# Side-chain swaps in a nanobody against an archaeal ArsR-type protein

A glutamate on one of the target's helices stood out at this site, ringed by residues from the starting nanobody's CDR2. The target was an archaeal HTH arsR-type domain-containing protein. Nothing was measured: the structures and outcomes all came from computational prediction.

Target sequence: MRNVNRGLASRSKIIDAMEKGKTRINEISEKTGLTESCVSHHLRLLLRQRVVSSAVVGRGNRWSLTKYGQEKLG

Starting nanobody: QVQLQESGGGLVQAGGSLRLSCAASERTSSVFGMGWFRQAPGREREFLAQIRRRSGVAYYAESVKDRTTISRDNAKNTVYLEMNNLNADDTGIYFCAALVYYGGGRASNYQYWGQGTQVTVSS

The predicted pose of the binder on its target:
Amino acid sequence: MRNVNRGLASRSKIIDAMEKGKTRINEISEKTGLTESCVSHHLRLLLRQRVVSSAVVGRGNRWSLTKYGQEKLG
Amino acid sequence: QVQLQESGGGLVQAGGSLRLSCAASERTSSVFGMGWFRQAPGREREFLAQIRRRSGVAYYAESVKDRTTISRDNAKNTVYLEMNNLNADDTGIYFCAALVYYGGGRASNYQYWGQGTQVTVSS
């Protein structure tokens, strides 16, 4: 059985961290208390929803909230 | 669990401002965000603004963002809406709503609603 509320809560925490300026998986993981694997999983879901985007900057991906996602989020 | 009560509605002159308050029960710390909607007669509820409970970041509908401000006082569990330069199209019932998990301006995403407060803009 899928736990929809737990996934929703995790993605909500990730968005809160990103609104506070976190852009890397390790930073989001530290801020949210979620594992990096969990953060990566939910970022991919948010990417499919167009809530976030990623770009390669230097040695890794930087994740940001999109304008579409910011408007659709609220 | 979350009870919301709007106040500050009433009659306002065209060109004037509205200032609404939404008092929430003490359980608002568990919500993702608080929003304001309005509903004119014969129309669907229209999203106006949302403020994030923890970050304080605010989001606005394009149609009103030039003249609208949402703010919060977490100590009082209260969210405020100010809207300036009112006209007759702003007449309607204004609702406060709470969003438990991330989501946008669709009314179906909000789990808790106030009873609404009437705002009427006179010419």

Numbering runs sequentially along each chain, not by an antibody scheme. Each mutant was made from, and compared with, the best design so far, called the incumbent.

## Serine in place of Tyr101

This CDR3 swap was predicted to weaken binding severely. The tyrosine had rested against the target's Asn5, Leu8 and Ala9, whereas the mutant had no reliable docking arrangement. Serine probably left that patch uncovered, with nothing else in the loop compensating.

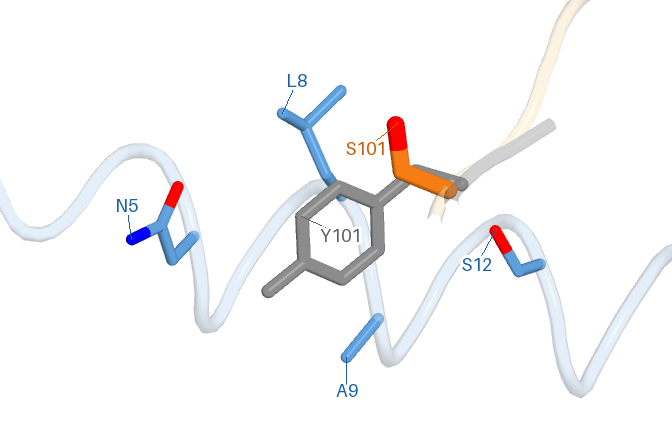
Serine in place of Tyr101, overlaid on the earlier pose near target Asn5, Leu8 and Ala9, with the old side chain gray, the new orange and target residues blue. Dashes in these pictures mark polar contacts in a single prediction; the text follows the consensus of the predictions, so the two can differ.

## Lysine in place of Arg52

Lysine at this CDR2 position was predicted to be highly damaging. Arginine had lain against the target's Glu19 and formed a salt bridge with it, but the mutant could not be placed confidently. Since the charge was kept, arginine's reach and flat, hydrogen-bonding guanidinium group probably mattered too.

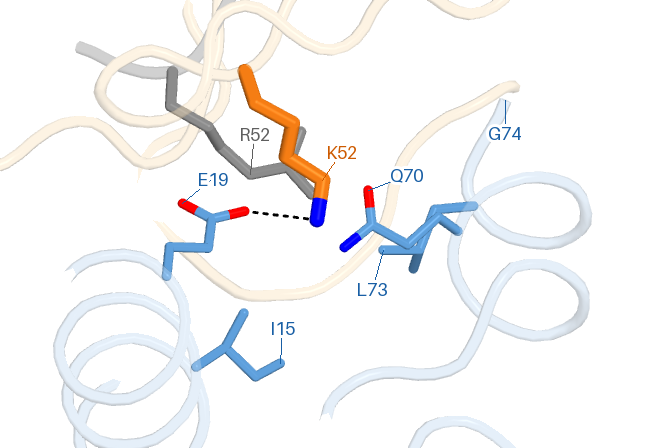
Lysine in place of Arg52, near target Ile15, Glu19 and Gln70.

## Methionine in place of Arg52

Predicted binding diminished sharply with methionine, and no dependable pose emerged. Methionine is long but uncharged, so it could not have replaced the salt bridge to the target's Glu19.

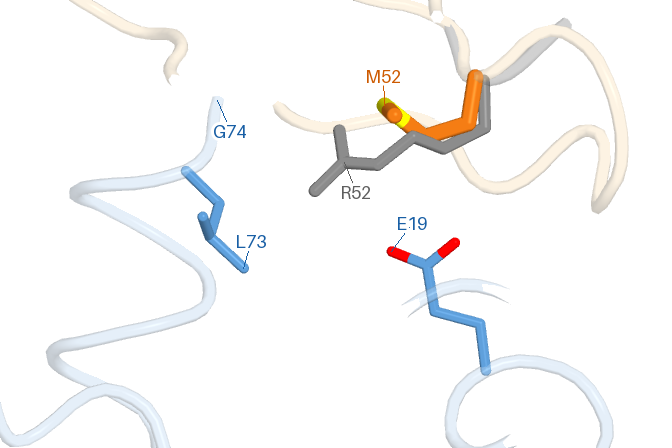
Methionine in place of Arg52, overlaid on the earlier pose near target Glu19, Leu73 and Gly74.

## Proline in place of Tyr102

This CDR3 swap was predicted to be strongly deleterious. Tyr102 had nestled among the target's Leu8, Arg11, Ser12, Ile15 and Leu46, hydrogen bonding to Arg11 and Gln49 and, through its backbone, to Ser12. Proline lacks the aromatic ring, hydroxyl and backbone NH, which may explain why the mutant found no convincing pose.

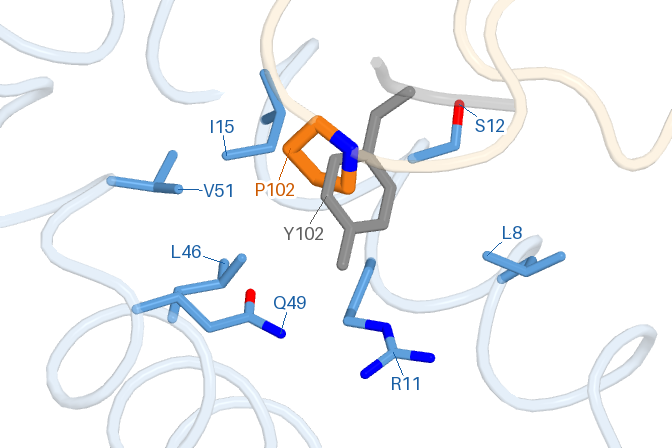
Proline in place of Tyr102, near target Leu8, Arg11, Ser12, Ile15 and Leu46.

## Isoleucine in place of Leu99

Isoleucine was predicted to strengthen binding, and this mutant became the incumbent. Neither side chain at this CDR3 position touched the target consistently, so contacts did not explain the gain. The beta-branched residue may have helped shape the loop.

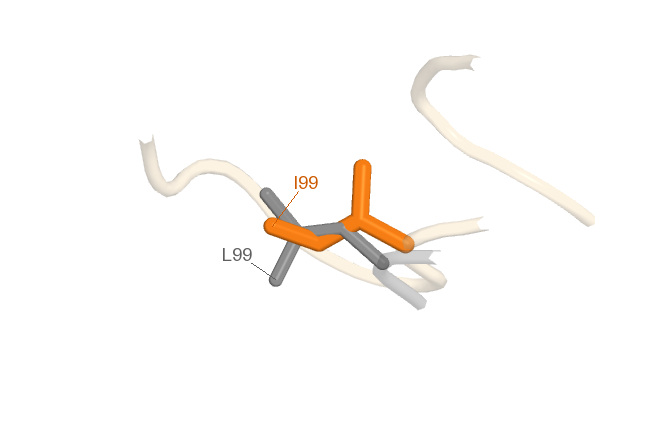
Isoleucine in place of Leu99, with no target residue close enough to draw.

## Serine in place of Arg54

This CDR2 swap was predicted to boost binding and was carried forward alongside Ile99. Arginine had simply leaned on the target's Asp16, while serine hydrogen bonded to both Asp16 and Lys20. A small hydroxyl can donate and accept, which plausibly suited this acid and base pair.

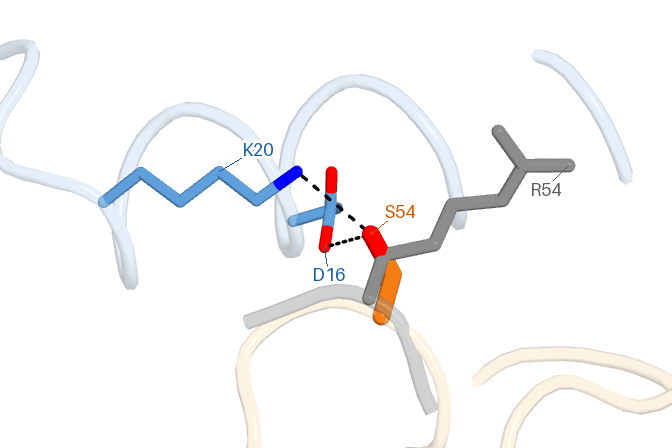
Serine in place of Arg54, beside target Asp16 and Lys20.

## Phenylalanine in place of Tyr101

Phenylalanine was predicted to be neutral, so the incumbent stayed. The new ring covered the target's Leu8 and Ala9, as the incumbent's tyrosine did, and also touched Asn5. The tyrosine hydroxyl apparently contributed little.

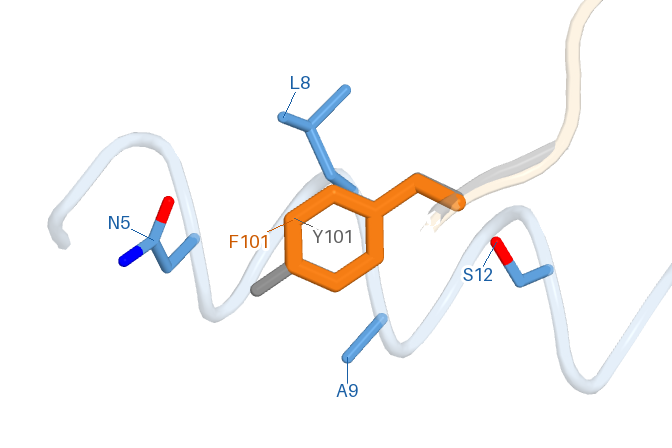
Phenylalanine in place of Tyr101, near target Asn5, Leu8 and Ala9.

## Arginine in place of Val57, methionine in place of Tyr101, lysine in place of Arg106

Together, these swaps were predicted to diminish binding greatly. Arg57 in CDR2 still met the target's Glu19, and Met101 still met Leu8 and Ala9. In CDR3, Lys106 lost arginine's faint touch on target Leu73. The binder's Tyr102 gained contact with Leu46, but its Arg52 lost a hydrogen bond to Gln70 that the incumbent had. No single swap could be blamed.

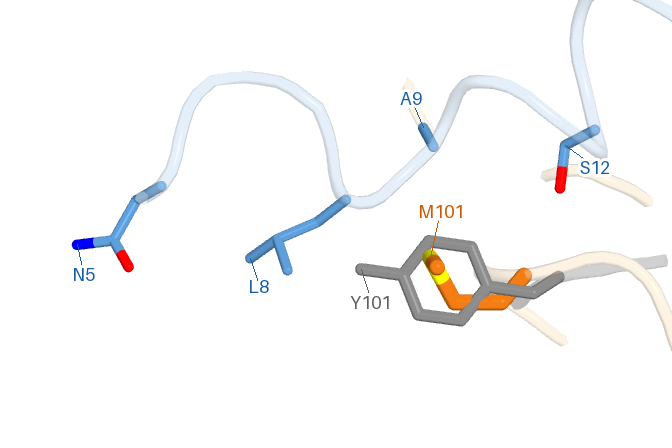
Methionine in place of Tyr101, near target Asn5, Leu8 and Ala9.

## Tyrosine in place of Arg106

Tyrosine here was predicted to weaken binding. Arginine had only grazed the target's Leu73, whereas the ring lay against Lys72 and Gly74. The binder's Tyr102 also gained contact with target Leu8, Arg11 and Leu46 while leaving Val51. These changes did not explain the loss, and the added contact was no guarantee of a better design.

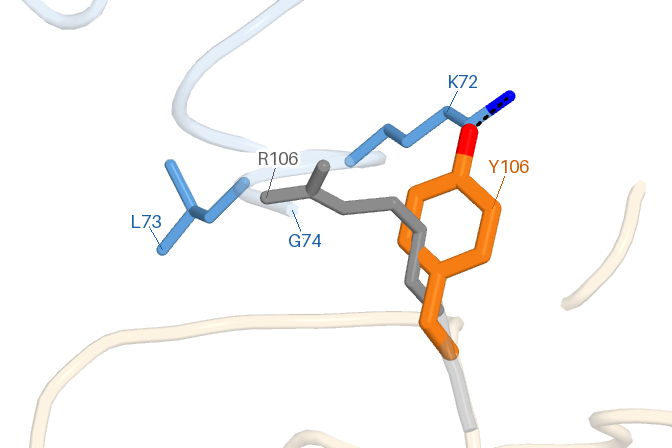
Tyrosine in place of Arg106, near target Lys72, Leu73 and Gly74.

## Aspartate in place of Ser55

The prediction for this CDR2 swap was severely deleterious. Serine had hydrogen bonded to the target's Glu19 and sat against Lys20, while the mutant's placement was uncertain. Aspartate removed a hydrogen-bond donor and presumably added repulsion from Glu19.

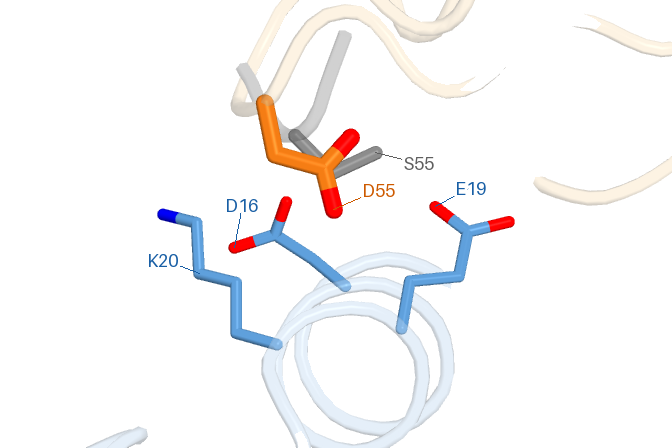
Aspartate in place of Ser55, overlaid on the earlier pose near target Asp16, Glu19 and Lys20.

## Lysine in place of Arg52, phenylalanine in place of Tyr101, serine in place of Gly104

This combination was predicted to be very damaging, and it yielded no trustworthy pose. In the incumbent, Arg52 had engaged the target's Glu19 and Gln70, Tyr101 had covered Leu8 and Ala9, and CDR3's Gly104 had skimmed Gln70, Leu73 and Gly74. Lys52 was the likeliest cause, given its earlier result and the neutrality of Phe101 alone. The effect of Ser104 remained unknown.

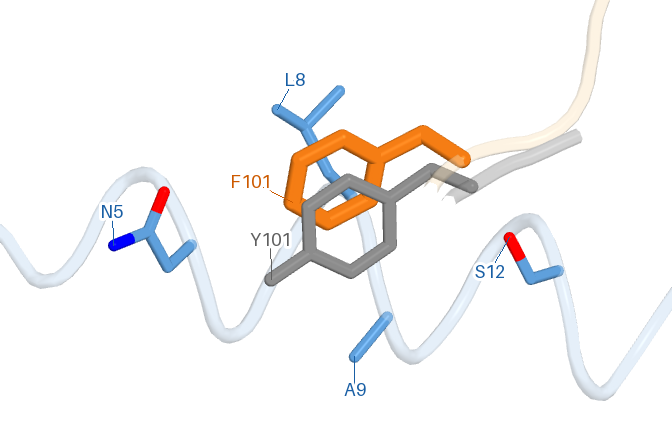
Phenylalanine in place of Tyr101, near target Asn5, Leu8, Ala9 and Ser12.

## Proline in place of Ser55

Proline was predicted to weaken binding drastically, leaving no credible docked arrangement. Like aspartate, it could not donate serine's hydrogen bond to the target's Glu19, suggesting a shared cause. It may also have distorted the CDR2 turn.

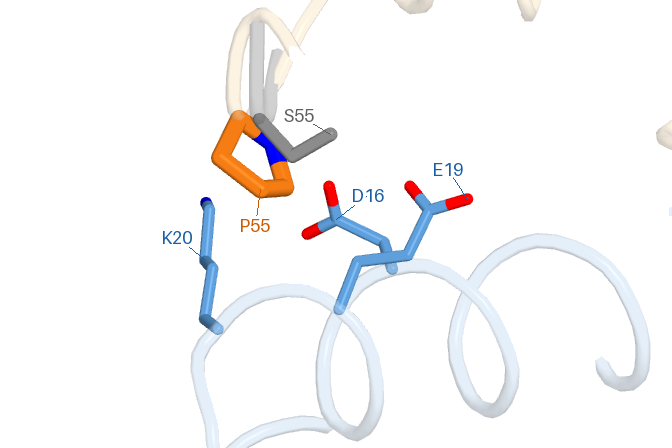
Proline in place of Ser55, overlaid on the earlier pose near target Asp16, Glu19 and Lys20.

## Glutamate in place of Arg52

Reversing this charge was predicted to be highly deleterious. The arginine's salt bridge to target Glu19 and hydrogen bond to Gln70 gave way to an unresolved pose. An acid facing Glu19 would be expected to repel it, though losing the guanidinium had apparently been enough with lysine and methionine.

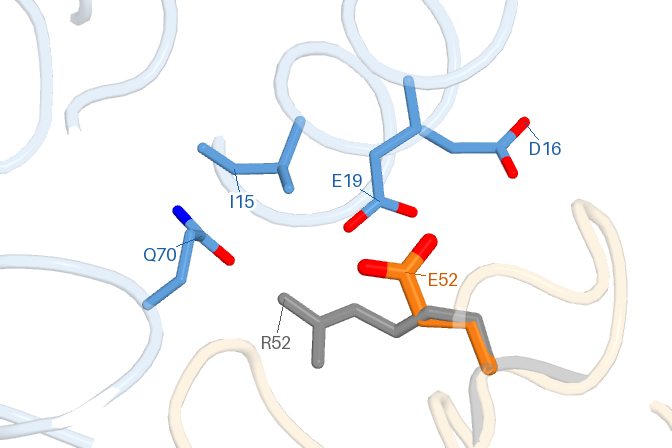
Glutamate in place of Arg52, overlaid on the earlier pose near target Asp16, Glu19 and Gln70.

## Leucine in place of Tyr101

With leucine, binding was predicted to diminish steeply. It touched the target's Leu8 and Ala9 just as tyrosine had. However, the binder's Arg52 lost its hydrogen bond to Gln70, and Tyr102 traded Val51 for Leu46. Set beside phenylalanine, this suggested that the pose needed a flat ring here more than hydrophobicity alone.

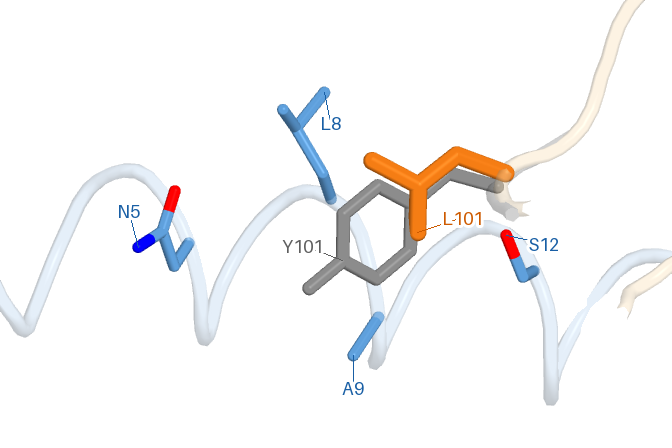
Leucine in place of Tyr101, near target Asn5, Leu8 and Ala9.

## Leucine in place of Val100, serine in place of Tyr101, lysine in place of Gly103

These CDR3 swaps were jointly predicted to be advantageous, and all were carried into the new incumbent. Leu100, like valine, made no lasting contact. Ser101 kept the target's Leu8 but not Ala9, and Lys103 reached Leu8 where glycine had made no steady contact.

The nanobody also shifted. Its framework Phe47 and CDR2 Gln50 met the target's Gly74, and Gln50 hydrogen bonded to the backbone of Leu73. Among the losses were CDR1 Phe32's contact with target Ile15 and Arg52's hydrogen bond to Gln70.

Ser101 alone had been very damaging in the starting design's prediction, so context evidently mattered. Lysine's long aliphatic stem may have taken over some coverage of Leu8, but no mutant isolated its contribution.

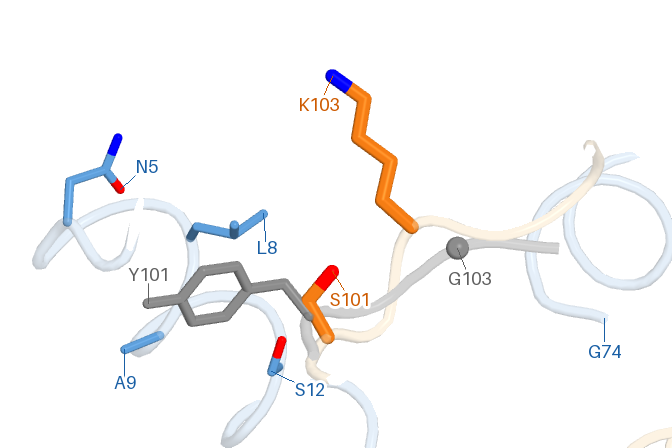
Serine in place of Tyr101 and lysine in place of Gly103, near target Asn5, Leu8, Ala9 and Ser12.

## Histidine in place of Ser54

Histidine was predicted to diminish binding and was not kept. Serine's hydrogen bonds to the target's Asp16 and Lys20 were reduced to glancing contacts. Like the original arginine, histidine was probably too bulky to bridge the pair.

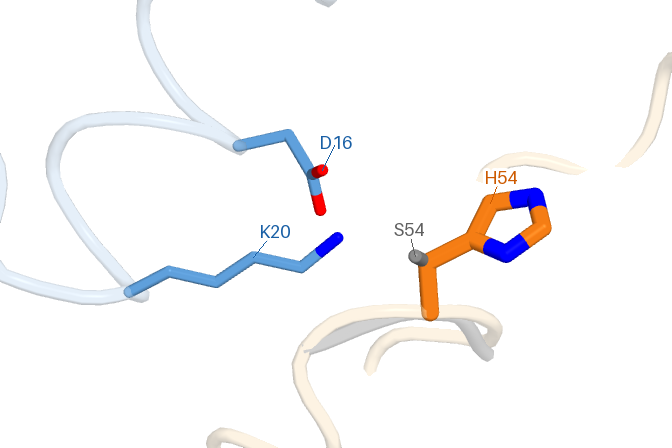
Histidine in place of Ser54, beside target Asp16 and Lys20.

## What the predictions favored

The best design carried Ser54, Ile99, Leu100, Ser101 and Lys103. Its interface was modelled with confidence, and it was predicted to bind far better than the start.

Final nanobody: QVQLQESGGGLVQAGGSLRLSCAASERTSSVFGMGWFRQAPGREREFLAQIRRSSGVAYYAESVKDRTTISRDNAKNTVYLEMNNLNADDTGIYFCAAILSYKGGRASNYQYWGQGTQVTVSS

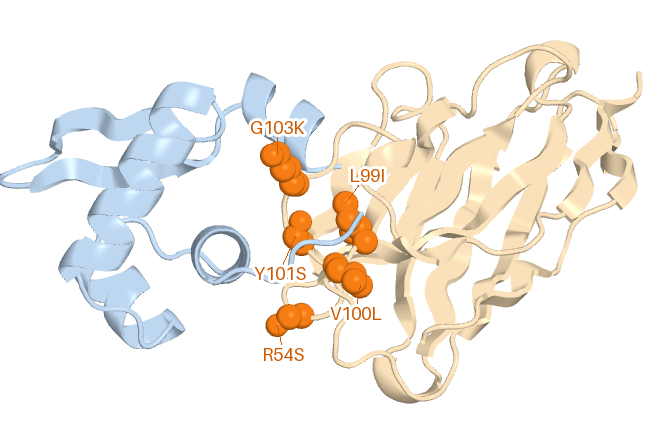
The final complex, with the target pale blue, the binder pale orange and side chains that differ from the start as orange spheres.

Around the target's Glu19, the predictions favored arginine at binder position 52 and a hydroxyl donor at 55, with Val57 and Tyr59 alongside. Target Asp16 and Lys20 suited a small serine at 54. Tyr102 occupied the surface around target Leu8, Arg11, Ser12, Ile15 and Leu46, although only proline was tried against it. Target Leu8 was best covered by an aromatic ring at 101 or, in the shifted pose, by Ser101 and Lys103 with Leu100 accompanying them. In that pose, the target's Lys72 to Gly74 offered backbone hydrogen bonds to the binder's Gln50, Arg52, Gly104, Gly105 and Tyr110.

The predictions disfavored every replacement tried for Arg52, even lysine, as well as aspartate or proline at 55, bulky residues at 54, proline at 102, tyrosine at 106, and removing the ring at 101 without other changes to the loop.